Editing a minibinder against a Fusobacteriales cupin

The target was a cupin 2 conserved barrel domain protein from Fusobacteriales, possibly a single domain of the full protein. The site was made up of strands and loops, and mixed hydrophobic side chains with glycines and both kinds of charge.

Target sequence: MVIKSEKAEKMVSEKPRGGKGIIINNRYLDSHELDNNLQGFYVNELEPSGEIGYHMHEGEEEIYYVLEGNGIILDNGKEVPIEKGDVIYTKSGESHGMINTGKEPLKFIGFIVKK

Starting binder, 81 residues: MSEEERAREVVREYLRGERRKKAESLVNYIRIMLRRGERDLRDLIERVAAGGELSEDEARAYVIAGILAERDPDFLEKLLQ

Predicted complex (target, then binder):
Amino acid sequence: MVIKSEKAEKMVSEKPRGGKGIIINNRYLDSHELDNNLQGFYVNELEPSGEIGYHMHEGEEEIYYVLEGNGIILDNGKEVPIEKGDVIYTKSGESHGMINTGKEPLKFIGFIVKK
Amino acid sequence: MSEEERAREVVREYLRGERRKKAESLVNYIRIMLRRGERDLRDLIERVAAGGELSEDEARAYVIAGILAERDPDFLEKLLQ
């Protein structure tokens, strides 16, 4: 099965997880459509100076893969720069946040696996 | 009791419980935000409450703890003693 990009559900949110600015989440897969542990698959865009608020994952793991732009991950209380090609893996019981430090949208794949 | 004493009590309870890792990481996140120039503490408390799924009182305690930990690198260690 191929999911064409024009079929992805575009969702626009302000202050994601109590953060700043706007995030666009392009949802390709939704937990309602799945009979496995995959909870979703997204291609996301965080606007310049935008932030995903610092939050903890419970009963699930999340993976990011950076497609374009530059930013900082707040990874379990540590500040780590990220760029294209980097992977961020957050386990259940761990916390993360994100800051777009660049002048272009920070684009990344995100997907969640339920434990 | 003072706000500082209340913050110590709230965070100490987390550090002694099953949520120690959450407490440590949250204090360190706040230290990072302070170093990055976050000056609107009321806004920071609201963001911590929202992202951390905490009461406003707990979020305030954590923001105060972050300020104290920025002054004293051994702050969290001292709370466990």

All structures and outcomes here came from computation, and nothing was measured experimentally. In the starting model, binder helix 2 lay against target Y54, M56, I99 and the stretch from L74 to E79. The following loop and helix 3 reached target G18, K20 and E51. Each round edited the current lead, meaning the best binder so far, which at first was the starting design.

Round 1 made I32D in helix 2, where the isoleucine rested against target L74, K78 and E79. The edit was predicted to be very harmful and was dropped. The variant could not be placed reliably on the target, possibly because it brought a negative charge beside target E79.

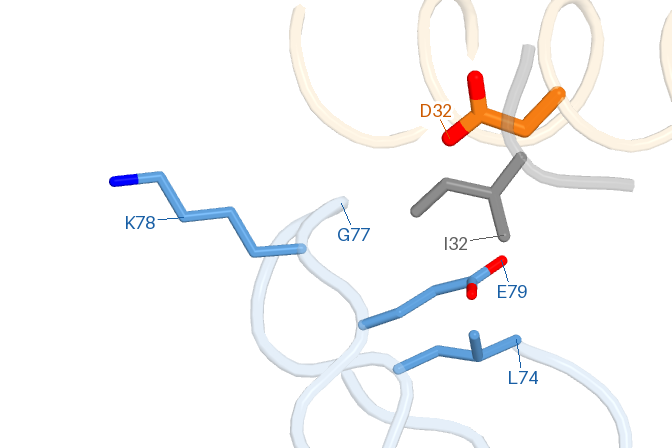
I32D near target L74, G77, K78 and E79, with the old side chain gray, the new one orange and target residues blue. Each close-up shows one of several predicted models, with close polar atoms joined by dashes; the discussion ignores those that don't recur across predictions.

Round 2 tried E38R/R47H. Binder loop residue E38 had formed a salt bridge with target K20, while R47 in helix 3 paired with target E51, touched G18 and sat near the like-charged K20. The pair was computed to be unfavorable and was discarded. No dependable pose emerged. Losing the salt bridges was a plausible cause, but the two edits could not be separated.

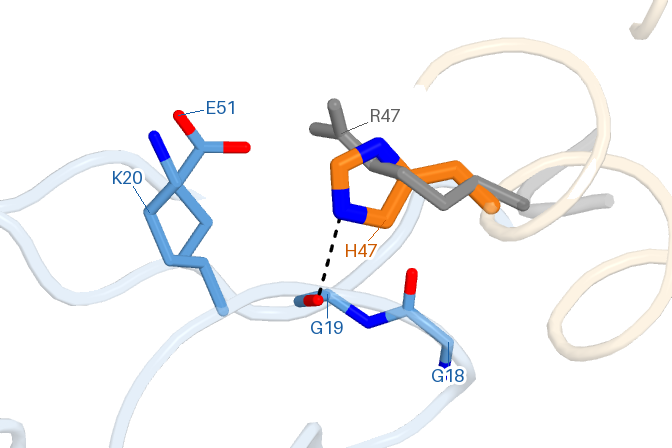
R47H beside target G18, G19, K20 and E51.

In round 3, I32S/G51S replaced the isoleucine lying on target L74, K78 and E79, and a helix 3 glycine that grazed target R17, Y54, H55 and M56. This was predicted to be harmless, but like every neutral result it was not carried forward. S32 hydrogen-bonded to the target G77 backbone and S51 met target Y54, perhaps offsetting losses that included binder K22's contact with target M56 and binder E38's salt bridge.

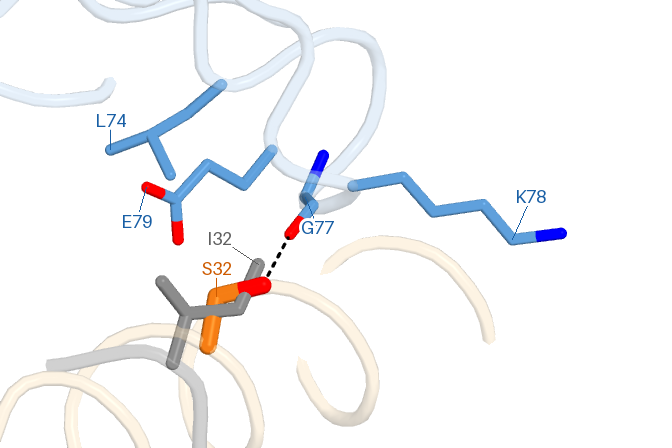
I32S with target L74, G77, K78 and E79.

Round 4 made K21F, at a helix 2 lysine with no consistent target contact. It was expected neither to help nor to hurt. The new ring reached target N76 and E94, polar residues that probably offered it little hydrophobic surface.

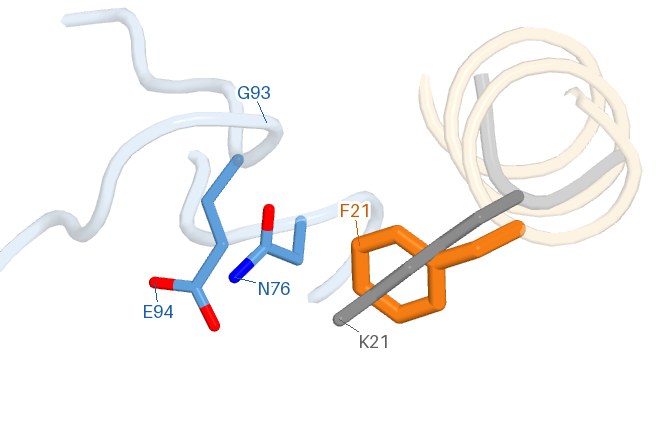
K21F near target N76, G93 and E94.

Round 5 tested R47Y, replacing the arginine that touched target G18 and paired with E51. It was computed to be strongly unfavorable and was rejected. The binder's placement became uncertain, likely because a neutral, rigid ring could not reproduce arginine's charge pairing.

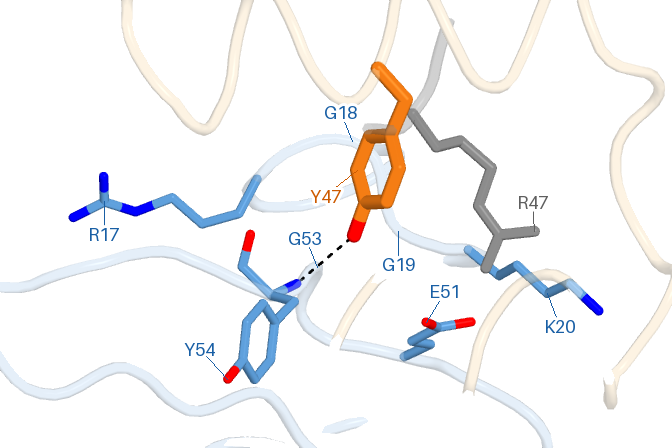
R47Y among target R17 to K20, E51, G53 and Y54.

Round 6 tried I32T/D43A, changing the isoleucine over target L74, K78 and E79 and a helix 3 aspartate with no regular target partner. The result was computed to be neutral. T32 kept the contact with target L74 and hydrogen-bonded to the G77 backbone, which may have made up for its smaller size. A43 found no partner either.

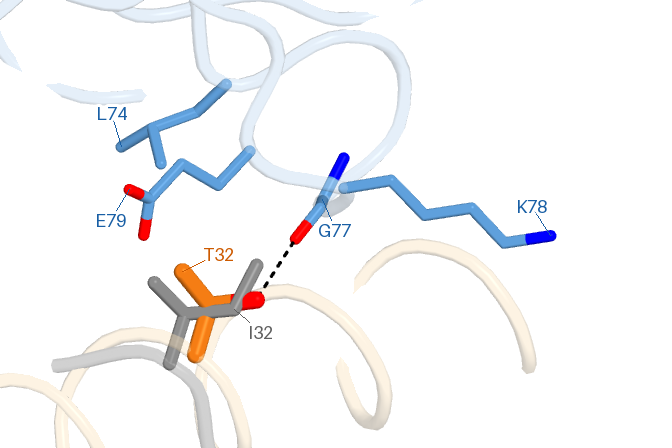
I32T beside target L74, G77, K78 and E79.

Round 7 made G51I, at the glycine that skimmed target R17, Y54, H55 and M56. This was expected to hurt badly, and the current lead stayed. No reliable pose was found. Since serine had been tolerated here in round 3, the likely problem was too little room for a bulky, branched side chain.

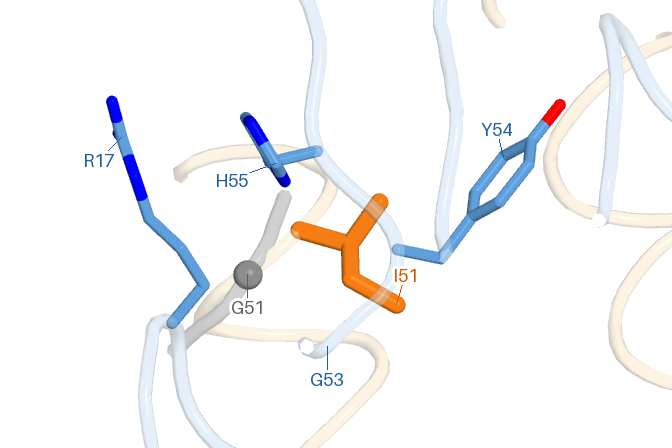
G51I laid onto the earlier design's pose, with target R17, G53, Y54 and H55.

In round 8, G52S changed the next glycine in helix 3, which only brushed target Y54. It was predicted to be harmless. Serine made the same faint contact, apparently too short to add useful packing.

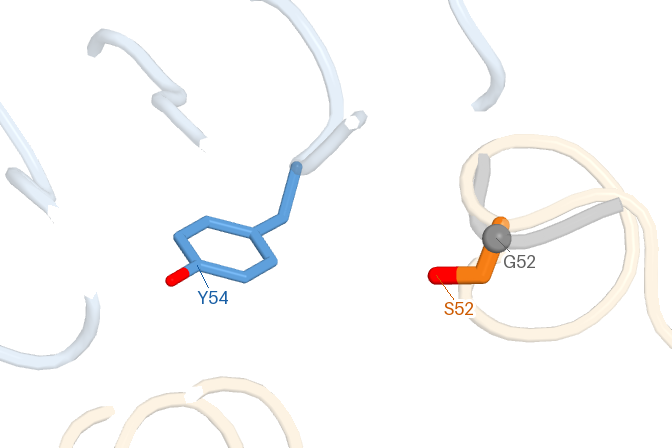
G52S next to target Y54.

Round 9 tried N28T/I32Q in helix 2, where N28 lay on target G77 and I32 on target L74, K78 and E79. The pair was expected to make little difference. T28 touched target G77 and K78, while Q32 hardly reached the surface. Gains elsewhere, including a hydrogen bond from the binder G51 backbone to target S95, may have balanced losses such as binder S25's bond to target Y54.

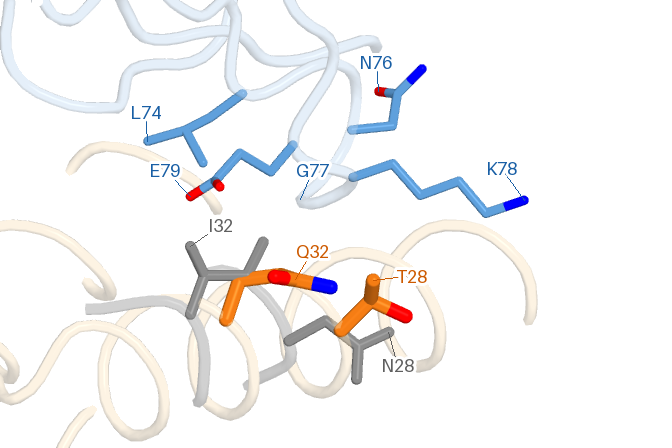
N28T/I32Q with target L74 and N76 to E79.

Round 10 made R36E in helix 2, where the arginine formed a salt bridge with target E79 and leaned on I99. The reversal was predicted to be very harmful and was dropped. The model gave no trustworthy pose, probably because attraction to target E79 had become repulsion.

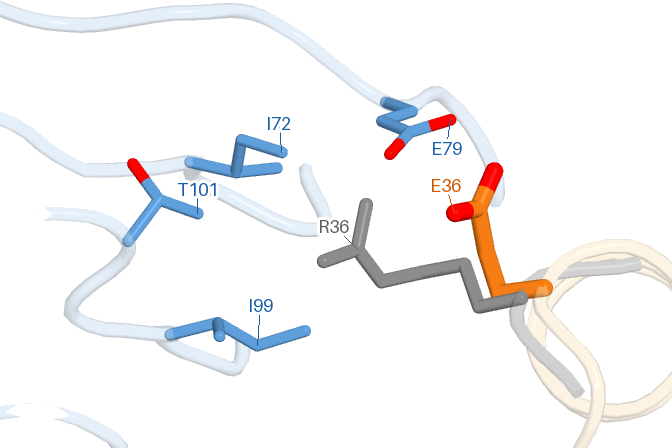
R36E laid onto the earlier design's pose, with target I72, E79, I99 and T101.

Round 11 tested Y29F, at the helix 2 tyrosine set against target Y54 and L74. It was computed to be unfavorable and was not kept. The pose became uncertain. Only a hydroxyl had been removed, and the tyrosine's contacts did not explain why that mattered.

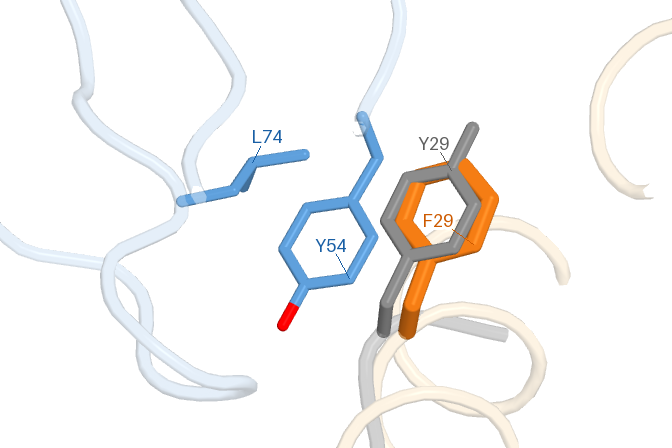
Y29F beside target Y54 and L74.

In round 12, E38M replaced the loop glutamate paired with target K20. The edit was predicted to be harmless. Methionine made no lasting contact, and binder R47 no longer sat close to target K20. The salt bridge may have contributed little, or reduced repulsion may have offset its loss.

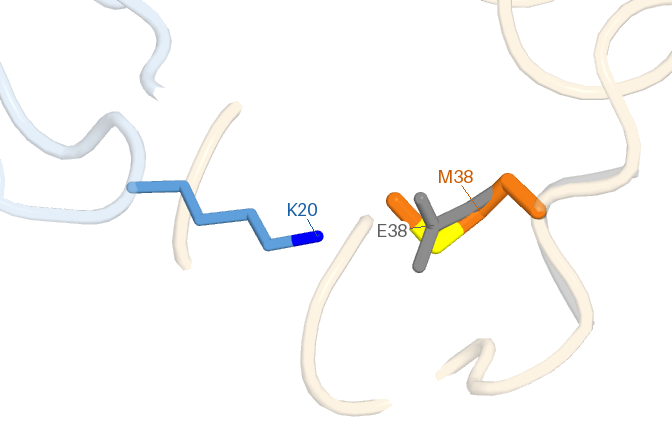
E38M near target K20.

Round 13 tried A50V/G52M in helix 3, where A50 had only grazed target G18 and G52 target Y54. The pair was expected to help greatly and became the current lead. V50 now pressed on target G18, and M52 lay against Y54 and H55. The larger nonpolar side chains probably filled empty space, though this round could not divide the credit.

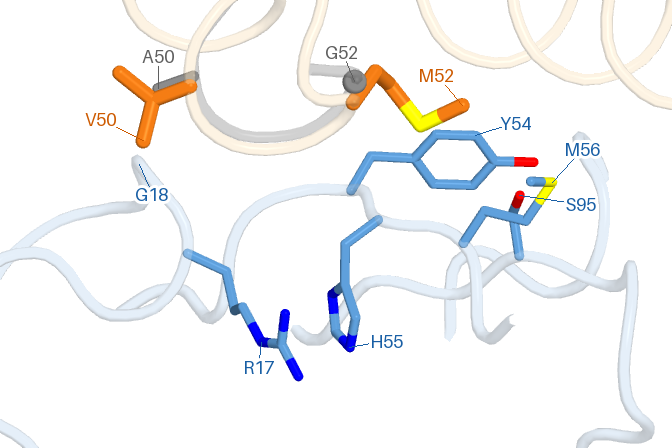
A50V/G52M with target R17, G18, Y54, H55, M56 and S95.

Round 14 applied R47M/M52R to this new lead. R47 had touched target G18 and paired with E51, and M52 had covered target Y54 and H55. The combination was computed to be strongly unfavorable and was rejected. M47 touched target G18 and G19, R52 still met Y54 and H55, and binder R39 took up a salt bridge with target E51. Either removing the charge at position 47 or adding one at 52 could have been responsible.

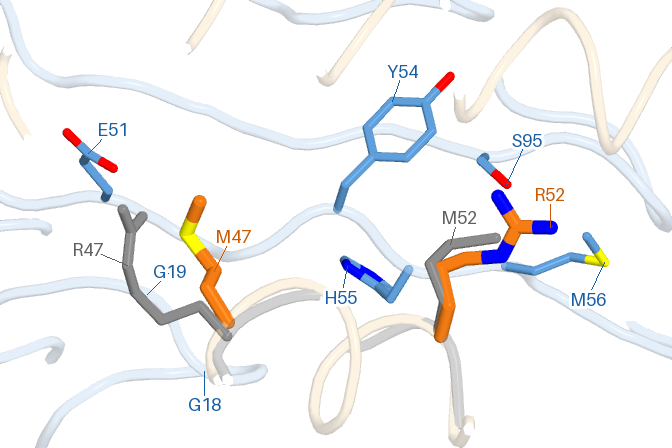
R47M/M52R near target G18, G19, E51, Y54 and H55.

Round 15 made M52W, at the methionine lying on target Y54 and H55. It was predicted to be harmful, so methionine stayed. Tryptophan reached the same partners, and binder K22 gained a contact with target G93. These contacts did not explain the decline, although a rigid ring may have fitted less closely than a flexible chain.

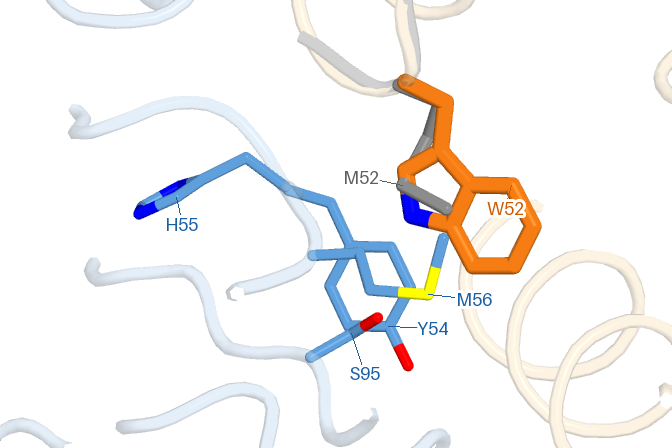
M52W with target Y54, H55, M56 and S95.

Round 16 tried Y29V/R47L, replacing the tyrosine on target Y54 and L74 and the arginine at target G18 and E51. The pair was expected to hurt and was discarded. V29 kept both partners and added target G77, but L47 made only glancing contacts. Binder S25's hydrogen bond moved from target Y54 to the N76 backbone, and binder R39 again paired with target E51. Both positions had already been sensitive to single edits, so either could have contributed.

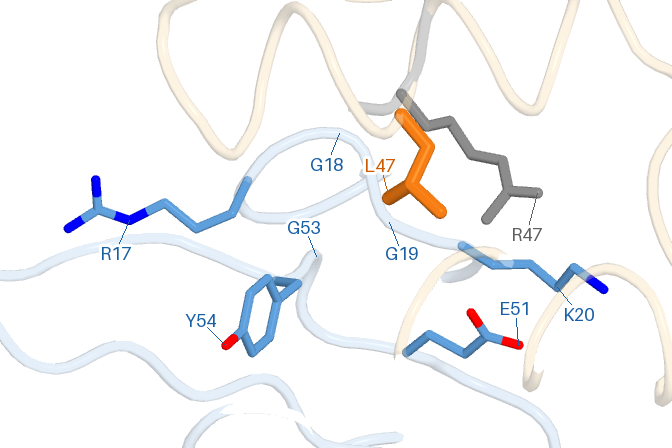
R47L among target R17 to K20, E51, G53 and Y54.

In round 17, M52S changed the side chain resting on target Y54 and H55. It was computed to be unfavorable and was dropped. Serine scarcely reached target Y54. With V50 still present, this suggested that methionine's packing had supplied at least part of the gain in round 13.

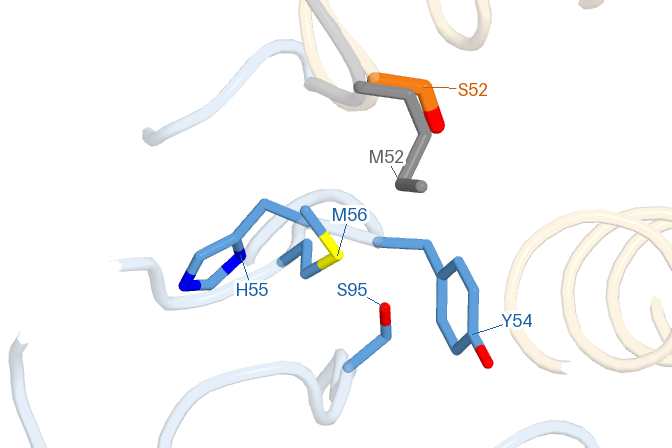
M52S beside target Y54, H55, M56 and S95.

Round 18 made E38I, at the glutamate that paired with target K20 but also sat near the like-charged target E51. It was predicted to be harmless, leaving the current lead unchanged. Isoleucine only brushed target E51, and binder M33 and R47 lost their respective contacts with target I99 and G18. The glutamate's attraction and repulsion may have roughly cancelled.

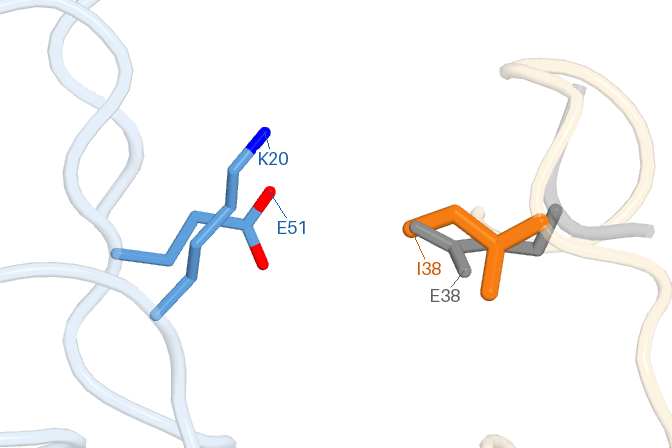
E38I near target K20 and E51.

Round 19 tested K22Q, at the helix 2 lysine lying against target M56. It was predicted to be helpful and became the current lead. Glutamine kept that contact and added a hydrogen bond to the target G93 backbone, the likely source of the gain.

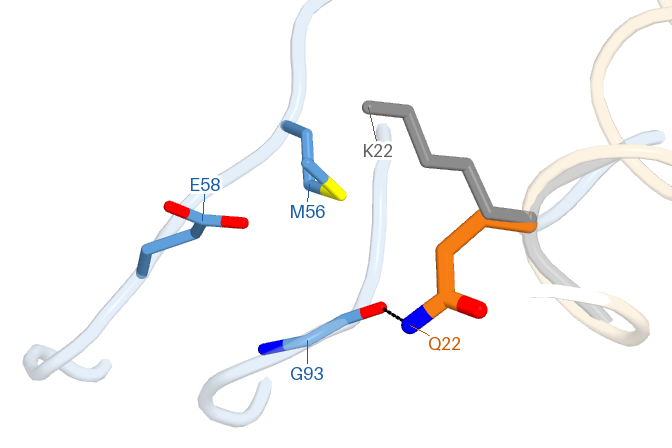
K22Q with target M56, E58 and G93.

The best design overall was K22Q/A50V/G52M. It had a confidently modelled interface and was computed to be far more favorable than the start.

Final sequence: MSEEERAREVVREYLRGERRKQAESLVNYIRIMLRRGERDLRDLIERVAVGMELSEDEARAYVIAGILAERDPDFLEKLLQ

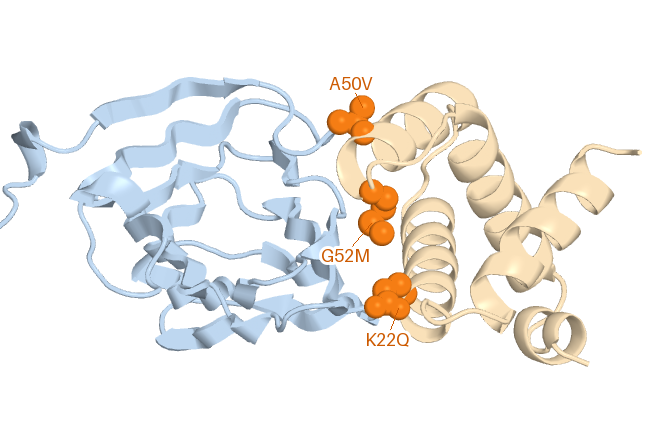
The final complex, with the target pale blue, the binder pale orange and the K22Q/A50V/G52M side chains as orange spheres.

The predictions favored a binder that surrounded target Y54 with S25, L26, Y29 and M52, and kept arginines at positions 36 and 47 to pair with target E79 and E51. Position 29 preferred tyrosine to phenylalanine. Position 52 did best with a flexible nonpolar chain across target Y54 and H55, and position 22 with a neutral amide able to reach the target G93 backbone. Valine at position 50 added packing against target G18, though it was never tested alone.

Binder position 38 did not need its salt bridge, and position 32 accepted neutral polar residues in paired edits. The predictions argued against acidic residues at positions 32 or 36 near target E79, replacing R47, a bulky side chain at binder position 51, and either a very short side chain or a large ring at position 52.